# A helical minibinder on acyl-CoA dehydrogenase

The starting design was a 75-residue minibinder that laid its third and fourth helices against a largely helical surface of the target, acyl-CoA dehydrogenase.

Target sequence: MAPRITTKEKILDVAEGLFAEYGFNDTSLRTITGKANVNLASVNYHFGDKKTLVRAVLDRYLEALMPSINRSLIELNARENYNMDEVFESLRLPLRALNDVRPNGTALFMLLIGRGYTDVQGHLRGFISTRYKEVMNLFMFSIMKANPELTAEQLFWRLHFTLGTCVFTMASSQALTEIAESKFEKEVDVKSVVDLLIPYLSAGMSVK

Starting binder: MKKLTEEELKELAELIKDKKSSAEDVIKKIKEFVGDLSDEEVYDIYFWQVQRYIHLNGGDINRVFNISQEILRRI

Here is the predicted structure of the unmutated complex.
């Protein structure tokens, strides 16, 4: 018999699905407790409040993603020289591996990140930037090492363009691949969207 | 953000080159040049001016990066 999931995991699974479908603002704790078949005391015990639950849903992905990115970038920086293509190549496997956290996990994670912006979840951005600041520093350092002529202002905008491109294309990957399959009359693997995106992002960060 | 002069950047580079120096010594020196700064402001000056300067001039970028992480941990 497979191990049964914990009450905490059940709440996270239900919250994740509802947040993806309805957004953070339109999903109440009572809707989550009803669907998870738990009482509000259980949610308060495990998470405290809705903001902490939102962070915990995202952190299931971030706890897999960020250490993986960190390891790839440490490995890259053990080399004396590399270029921007290699910096962004270091993200490929970590991003694809989100599909091992949950089915369709890469797209789901990006959808939830995008929800953080559309639902004005500033606390979530603060949580991510504080908790994973060292990985973010290593990523920015890796970009600067590959292109030391970048200014602070250029990097600020290009990182946000990178994020926006990732959020849209990966969150919409099912729809985009269906459109591409119809238009080009061939099968397109939804998981390969990351592979197509990596060289584009590298070129964008390298723009003269 | 306050821009460090080339002479200030050279002085910081020499400080970092000295393996006896610590991240705390680097923070103190930046504040000596610029004045009263938050930890975030020190990190920004270090990352965009000091670290970049040392990289462009062929310094020990691994040590420079490690110092950036130590500065960042204060935030």
């Amino acid at each position: 018999m497979a191990p049964r999931i914990t009450t905490k995991e059940k709440i996270l699974d239900v919250a994740e699905g509802l947040f993806a479908e309805y957004g953070f603002n339109d999903t109440s704790l009572r809707t989550i407790t009803g669907k998870a078949n738990v009482n509000l005391a259980s949610v308060n015990y495990h998470f405290g409040d809705k903001k902490t639950l939102v962070r915990a849903v995202l952190d299931r992905y971030l706890e897999a993603l960020m250490p993986s990115i960190n390891r790839s970038l440490i490995e890259l920086n053990a080399r004396e020289n590399y270029n921007m293509d290699e910096v962004f190549e270091s993200l490929r496997l970590p991003l694809r591996a989100l599909n091992d956290v949950r089915p369709n996990g890469t797209a789901l994670f990006m959808l939830l990140i995008g929800r953080g912006y559309t639902d004005v979840q500033g606390h979530l951005r603060g949580f991510i930037s504080t908790r994973y600041k060292e990985v973010m520093n290593l990523f920015m350092f890796s970009i600067m090492k590959a292109n030391p002529e970048l200014t602070a202002e250029q990097l600020f905008w290009r990182l946000h363009f990178t994020l926006g491109t990732c959020v849209f294309t990966m969150a919409s990957s099912q729809a985009l691949t269906e459109i591409a399959e119809s238009k080009f009359e061939k099968e397109v693997d939804v998981k390969s969207v990351v592979d197509l995106l990596i060289p584009y992002l590298s070129a964008g960060m390298s723009v003269k | 953000m306050k821009k460090l002069t080339e002479e200030e950047l050279k002085e910081l580079a020499e400080l970092i080159k000295d393996k006896k120096s610590s991240a705390e010594d680097v923070i103190k020196k930046i504040k000596e040049f610029v004045g009263d700064l938050s930890d975030e402001e020190v990190y920004d000056i270090y990352f965009w001016q000091v670290q970049r300067y040392i990289h462009l001039n062929g310094g020990d970028i691994n040590r420079v990066f490690n110092i950036s992480q130590e500065i960042l941990r204060r935030i």

In the middle, the binder's Phe47, Gln51, Ile61 and Phe65 gathered around the target's Phe141. On one side, helix 3 reached the target's loop from Pro148 to Thr151; on the other, helix 4 ran past the target's Asn137, Glu134 and Lys133. All structures here were predicted, and each effect came from comparing computed interfaces, with nothing measured.

## Helix 3 and the target's loop

The first design made the change R52K. The binder's Arg52 had rested on the target's Met144 and hydrogen-bonded to the backbone of Pro148. Introduced into this binder, lysine was a predicted improvement for binding, and it was carried forward. It kept the Met144 contact and bonded to the target's backbone at Leu150 instead. The shorter side chain may have placed its charge more comfortably against the loop.

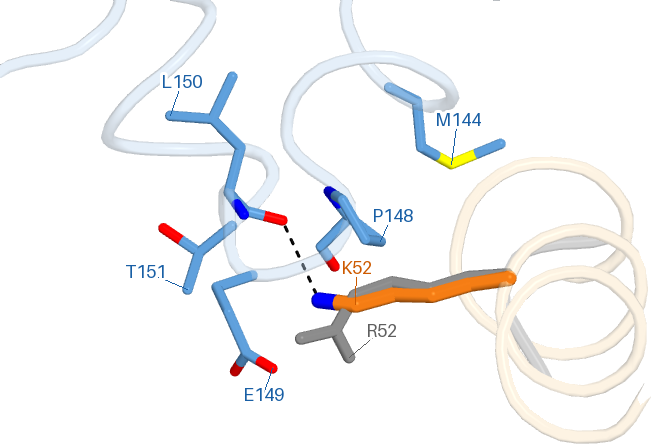
R52K beside the target's Met144 and Pro148 to Thr151, with the old side chain gray, the new one orange and target residues blue. Here and below, any dashes link polar atoms that lie close in one sampled model; the text goes by what most predictions agree on, which may be fewer bonds.

## Around the target's Phe141

Next came Y43F with F65N. The binder's Tyr43 had leaned on and hydrogen-bonded to the target's Asn137, while Phe65 had covered Asn137, Leu138 and Phe141. Judged against the best design so far, the pair conferred greatly diminished predicted binding. The model could not place the binder reliably. A small amide seemed a poor substitute for a ring on a greasy patch, though the two changes could not be separated.

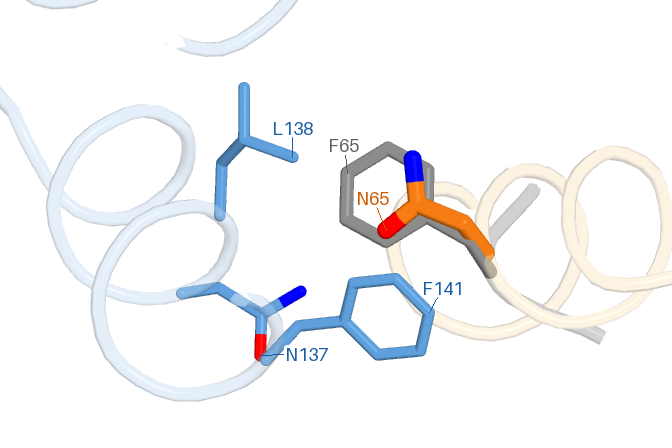
F65N with the target's Asn137, Leu138 and Phe141.

F65L replaced the same ring, over the same target residues, with leucine. The binder bearing it was predicted to stick far worse than the best design so far. Leucine still reached the target's Leu138 and Phe141 but not Asn137. In this setting, hydrophobic character alone was apparently not enough.

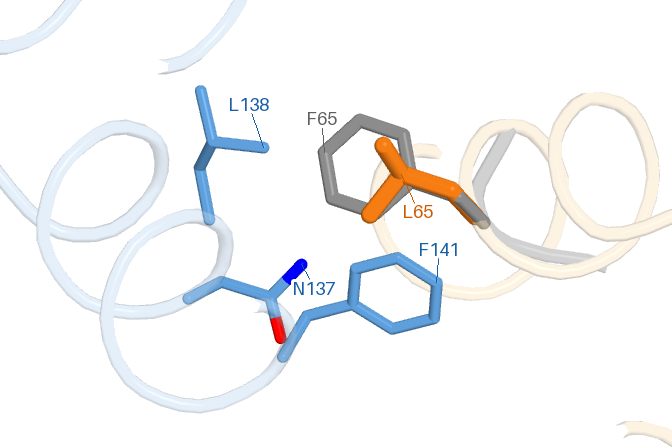
F65L with the target's Asn137, Leu138 and Phe141.

Another design combined F47L, F65K and I75L. Besides Phe65, this replaced Phe47, which had lain across the target's Met140, Phe141 and Met144, and the terminal Ile75, which had only grazed Lys133. Introducing them lowered computed binding sharply, leaving no dependable pose. Removing both central rings while adding a charge was a plausible cause, but no single change could be blamed.

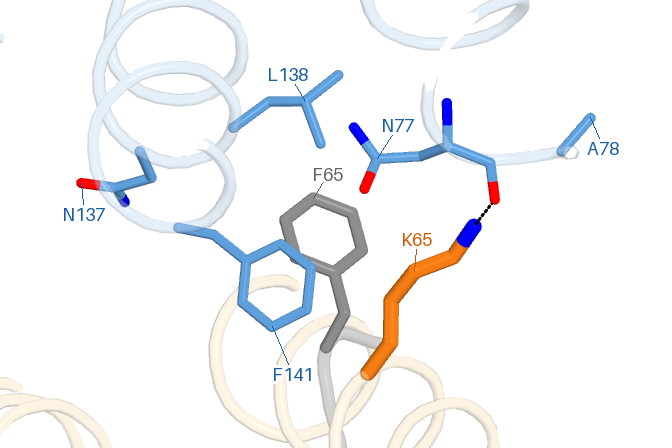
F65K with the target's Asn77, Ala78, Asn137, Leu138 and Phe141.

## The flanks and the middle

W48H, I61L and Q69R came together. The binder's Trp48 had covered the target's Thr151, Ala152 and Leu155, Ile61 had touched Phe141, and Gln69 had hydrogen-bonded to Asn137 and the Glu134 backbone. The combination probably impaired binding severely, by the model's estimate. Its placement was too uncertain to read contacts from, and with both flanks and the middle altered, the cause stayed open.

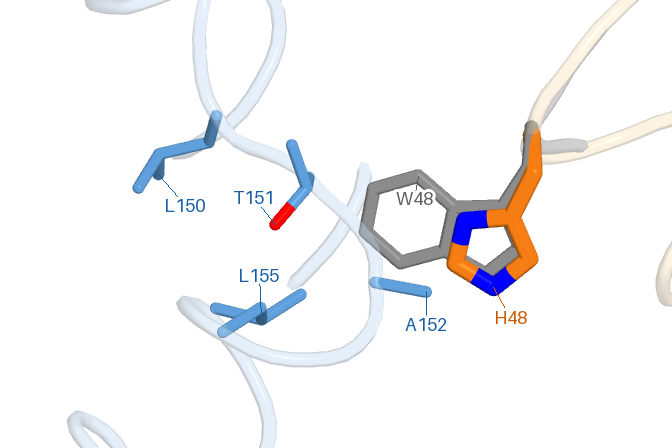
W48H, laid onto the earlier design's pose, with the target's Leu150, Thr151, Ala152 and Leu155.

W48F was paired with R73K, exchanging that tryptophan and an arginine that had formed a salt bridge with the target's Glu134. Compared with the best design so far, the pair was predicted to roughly preserve affinity, and it was not adopted. Phe48 kept the target's Ala152 and Leu155, while Lys73 only brushed Lys133 and Glu134. The binder's Lys52 also slipped off Met144, and Gln69 lost some of its hold. The contacts did not explain why these losses cost so little.

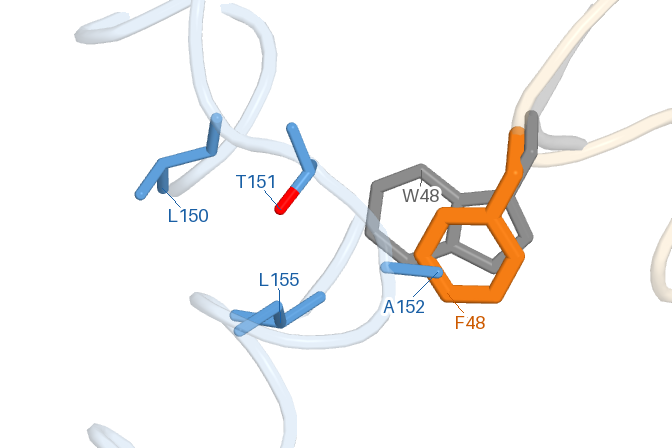
W48F with the target's Leu150, Thr151, Ala152 and Leu155.

Q51A shortened a glutamine that had lain against the target's Phe141 and Met144. In this binder it was a large setback for predicted binding. Alanine scarcely reached either residue, and the binder's Phe65 lost touch with Asn137. Glutamine had probably been filling space that its neighbours, as they then stood, could not cover.

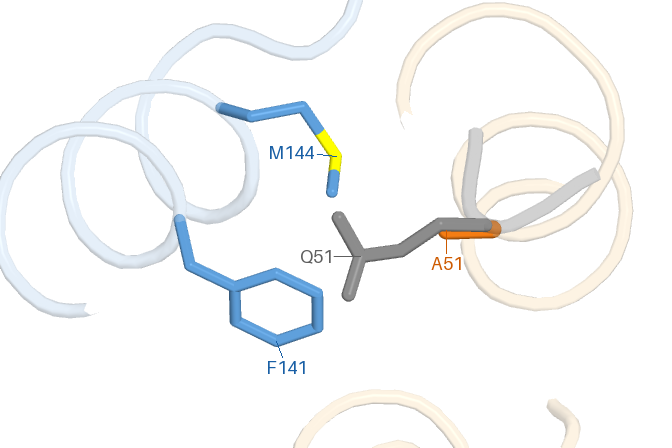
Q51A with the target's Phe141 and Met144.

F65E put an acid in place of the ring over the target's Asn137, Leu138 and Phe141. Against the best design so far, it conferred much weaker modelled binding, and no credible pose emerged. A carboxylate is costly to strip of water, and this nonpolar patch presumably offered little in return.

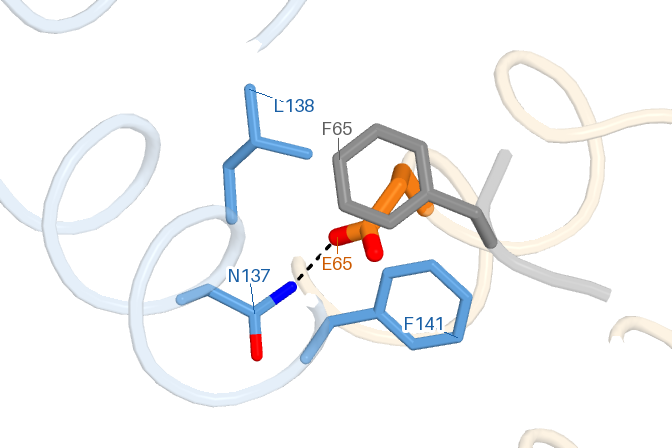
F65E with the target's Asn137, Leu138 and Phe141.

L56E came with S68T. The binder's Leu56 had sat on the target's Pro148, and Ser68 had hydrogen-bonded to Asn137. The binder bearing both was expected to stick far worse, and the model could not settle its position. Glutamate may have disliked the proline and the target's nearby Glu149, or threonine's extra methyl may have crowded the hydrogen bond; neither was tested alone.

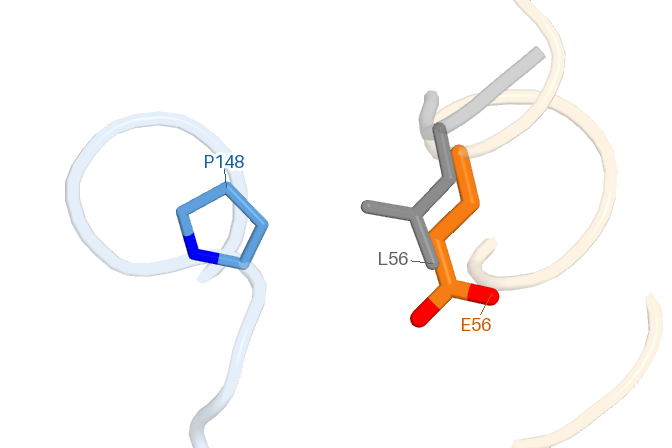
L56E with the target's Pro148.

## Beside the target's Asn137

Y43H replaced the tyrosine that had touched and hydrogen-bonded to the target's Asn137. Introducing it raised predicted binding, and His43 joined Lys52 in the best design so far. Histidine hardly met Asn137, and the binder's Gln69 stopped packing there too, so the contacts offered no explanation for the gain. The tyrosine's hydrogen bond was evidently dispensable.

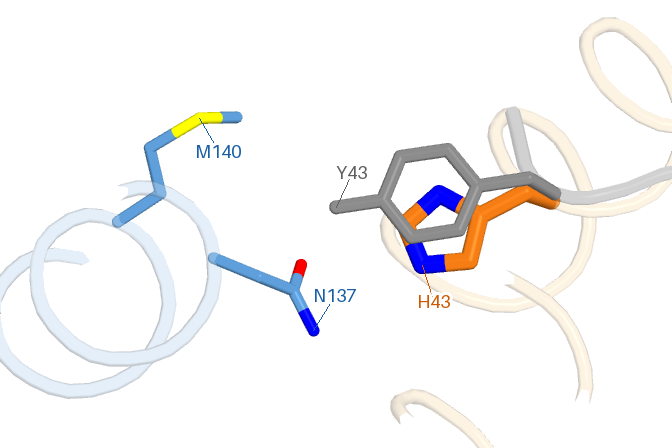
Y43H with the target's Asn137 and Met140.

The next design carried H55L, L56R and F65L. His55 had rested on the target's Lys145, Leu56 on Pro148, and Phe65 on Asn137, Leu138 and Phe141. The model indicated that the set probably impaired binding. Leu55 met the target's Phe141 and the binder's Trp48 gained Met144, but Arg56 only skimmed Pro148 and Glu149, and Leu65 again missed Asn137. The losses may have outweighed the new packing.

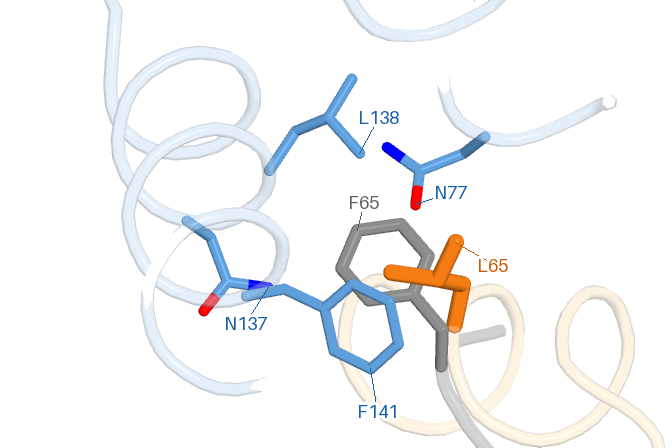
F65L with the target's Asn77, Asn137, Leu138 and Phe141.

F65L was then combined with V64A, changing the ring on that same patch and a neighbouring valine with no steady target contact. Compared with the best design so far, the pair was predicted to enhance affinity, and both were kept. Leu65 touched the target's Leu138 and Phe141 as before, Ala64 made no lasting contact, and the binder's Gln69 packed on Asn137 again. Leucine's own contacts therefore could not account for its differing outcomes. A smaller neighbour perhaps let helix 4 settle differently, although V64A was never tried alone.

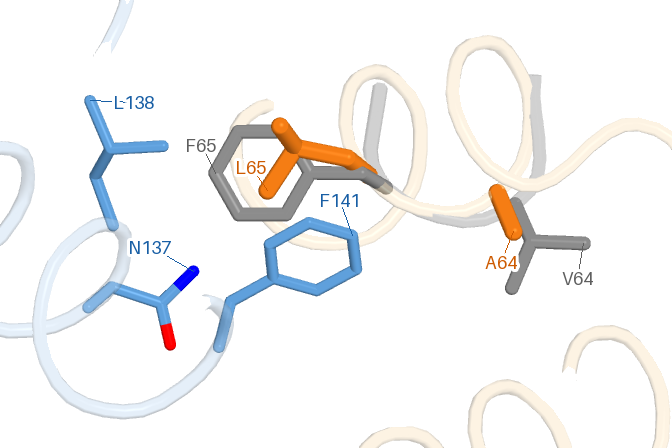
F65L and V64A with the target's Asn137, Leu138 and Phe141.

H43W and R73K replaced the histidine just within reach of the target's Asn137 and the arginine paired with Glu134. Together they were a major setback for computed binding. Trp43 lay against Asn137 while the binder's Phe47 lost that contact, and Lys73 made no salt bridge. Since R73K had been tolerated alongside W48F, crowding by tryptophan was a reasonable suspicion, but an unproven one.

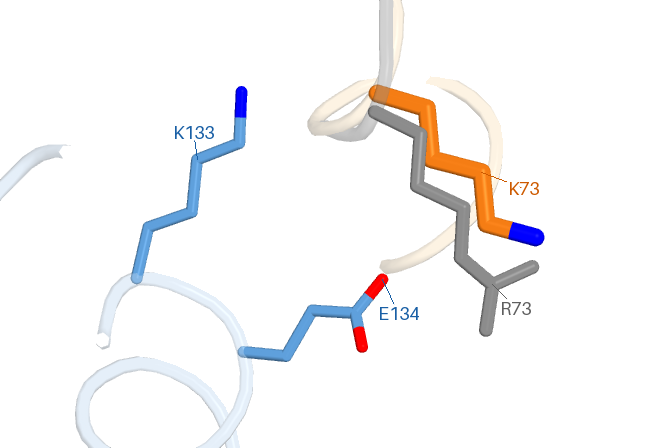
R73K with the target's Lys133 and Glu134.

## Helix 4 and its neighbours on helix 3

I61P exchanged an isoleucine that had pressed on the target's Phe141. Judged against the best design so far, it diminished predicted binding. Proline only grazed Phe141 and Lys145, though the binder's Asn62 gained a hydrogen bond to the target's Asn77 backbone. Proline is often tolerated near the start of a helix, so the likelier cost was leaving Phe141 less covered.

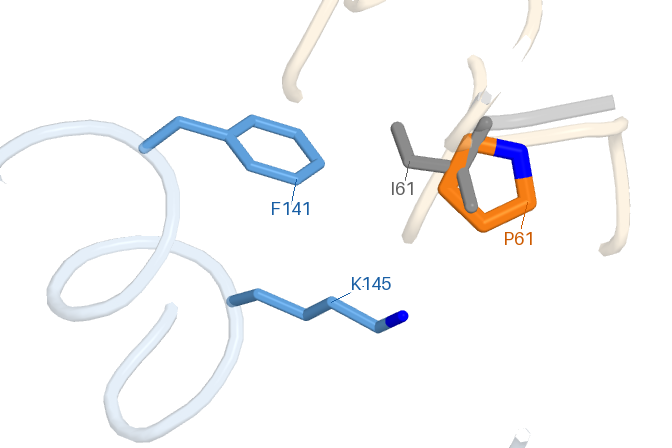
I61P with the target's Phe141 and Lys145.

R73Q removed the charge from the binder's partner for the target's Glu134. This binder was predicted to stick less well than the best design so far. Glutamine still hydrogen-bonded to Glu134, and the binder's His55 picked up Pro148. A neutral bond was probably a weaker substitute for arginine's salt bridge and packing.

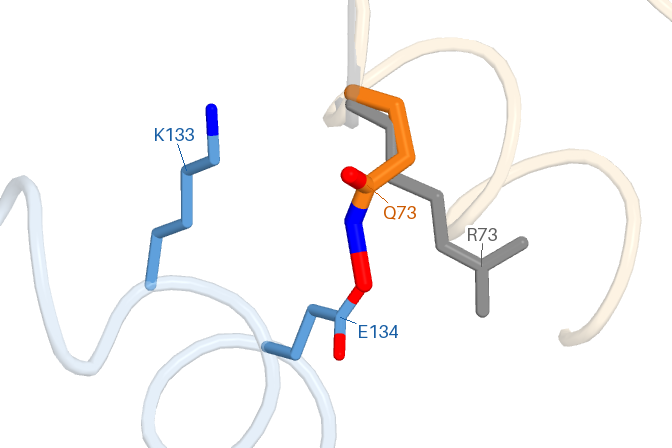
R73Q with the target's Lys133 and Glu134.

Q51A, H55L and I61P were then made together. Gln51 had touched the target's Phe141 and Met144, His55 had lain on Lys145 and bonded to its backbone, and Ile61 had touched Phe141. Introducing all three raised modelled binding, and they were carried forward. Ala51 still hardly reached the target, but Leu55 spread over Phe141, Met144 and Lys145, and Pro61 met Lys145. The binder's Trp48 gained Met144 and Ala64 gained Phe141, while Lys52 lost a bond to the Pro148 backbone and Gln69 its packing on Asn137.

Q51A and I61P had each lost alone, and H55L had appeared in a losing set. I read this as cooperative repacking, with leucine taking up room that the smaller residues vacated.

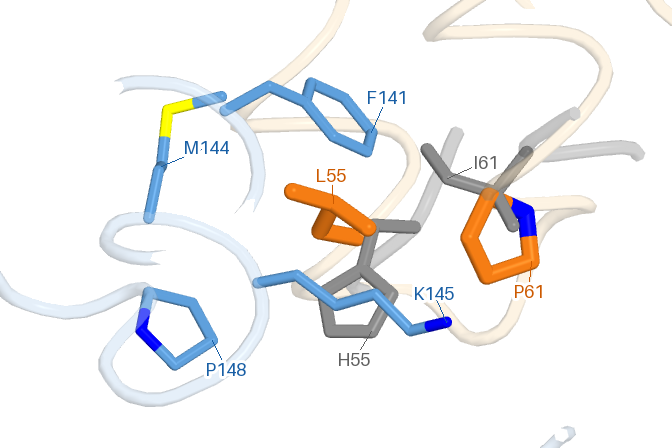
H55L and I61P with the target's Phe141, Met144, Lys145 and Pro148.

L72R replaced a leucine that had lain along the target's Lys133, Glu134 and Asn137, with a backbone hydrogen bond to Lys133. It probably impaired binding, according to the prediction. Arginine kept only Asn137, which the binder's Phe47 lost; new contacts from Leu65 to Asn77 and from the Arg73 backbone to Lys133 did not compensate. Leucine likely suited the carbon stems of these polar side chains better than a positive charge near Lys133 did.

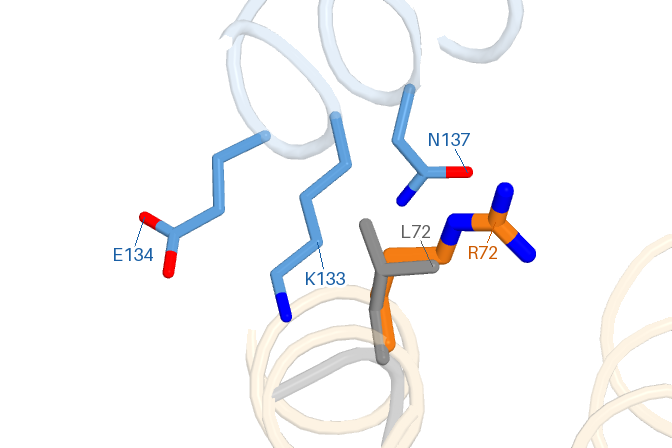
L72R with the target's Lys133, Glu134 and Asn137.

L65E exchanged the leucine on the target's Leu138 and Phe141. Compared with the best design so far, it was predicted to reduce affinity. Glutamate still touched both, but the binder's Gln69 lost its hydrogen bond to Asn137 and Arg73 its packing on Glu134. As with F65E, a charge on this nonpolar patch seemed the likely problem.

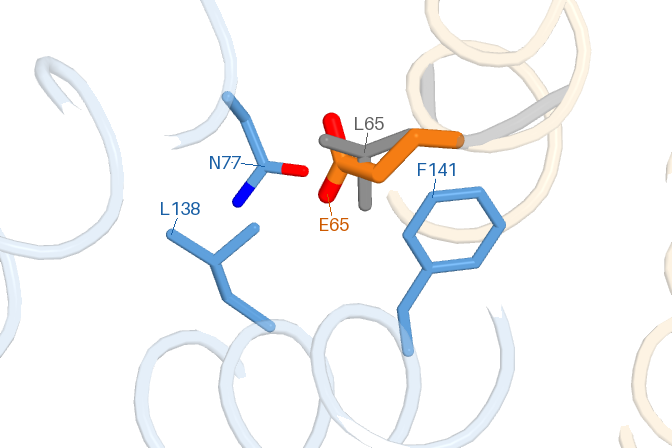
L65E with the target's Asn77, Leu138 and Phe141.

## What the target wants

The best design overall carried Y43H, Q51A, R52K, H55L, I61P, V64A and F65L. It was predicted to bind far better than the start, with a confidently modelled interface.

Final binder: MKKLTEEELKELAELIKDKKSSAEDVIKKIKEFVGDLSDEEVHDIYFWQVAKYILLNGGDPNRALNISQEILRRI

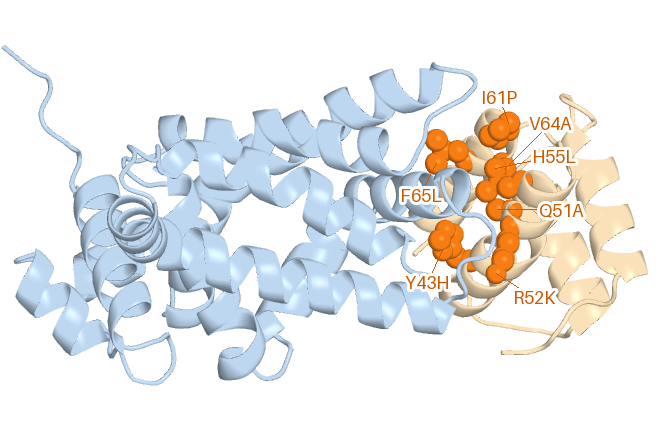
The final complex, with the target pale blue, the binder pale orange and side chains that differ from the start as orange spheres.

The predictions favored a close-fitting nonpolar cover over the target's Leu138, Met140, Phe141 and Met144, supplied by the binder's Phe47, Leu55, Ala64 and Leu65. Small residues at binder positions 51 and 61 worked together with Leu55 but not singly, and Leu65 succeeded only in company with Ala64. Toward the target's loop, the best design held an aromatic residue at 48 over Ala152 and Leu155, Lys52 bonded to the backbone, and Leu56 on Pro148.

On the other flank, the predictions favored leucine at binder position 72, arginine at 73 opposite the target's Glu134, and histidine over tyrosine at 43. The binder's Ser68 and Gln69 supplied hydrogen bonds to Asn137, though neither was tested alone. The predictions argued against charged or polar residues at 65, arginine at 72, and shrinking a central side chain without a neighbour to fill the space. Charge at 56 and tryptophan at 43 also looked unfavorable, but were seen only in combinations.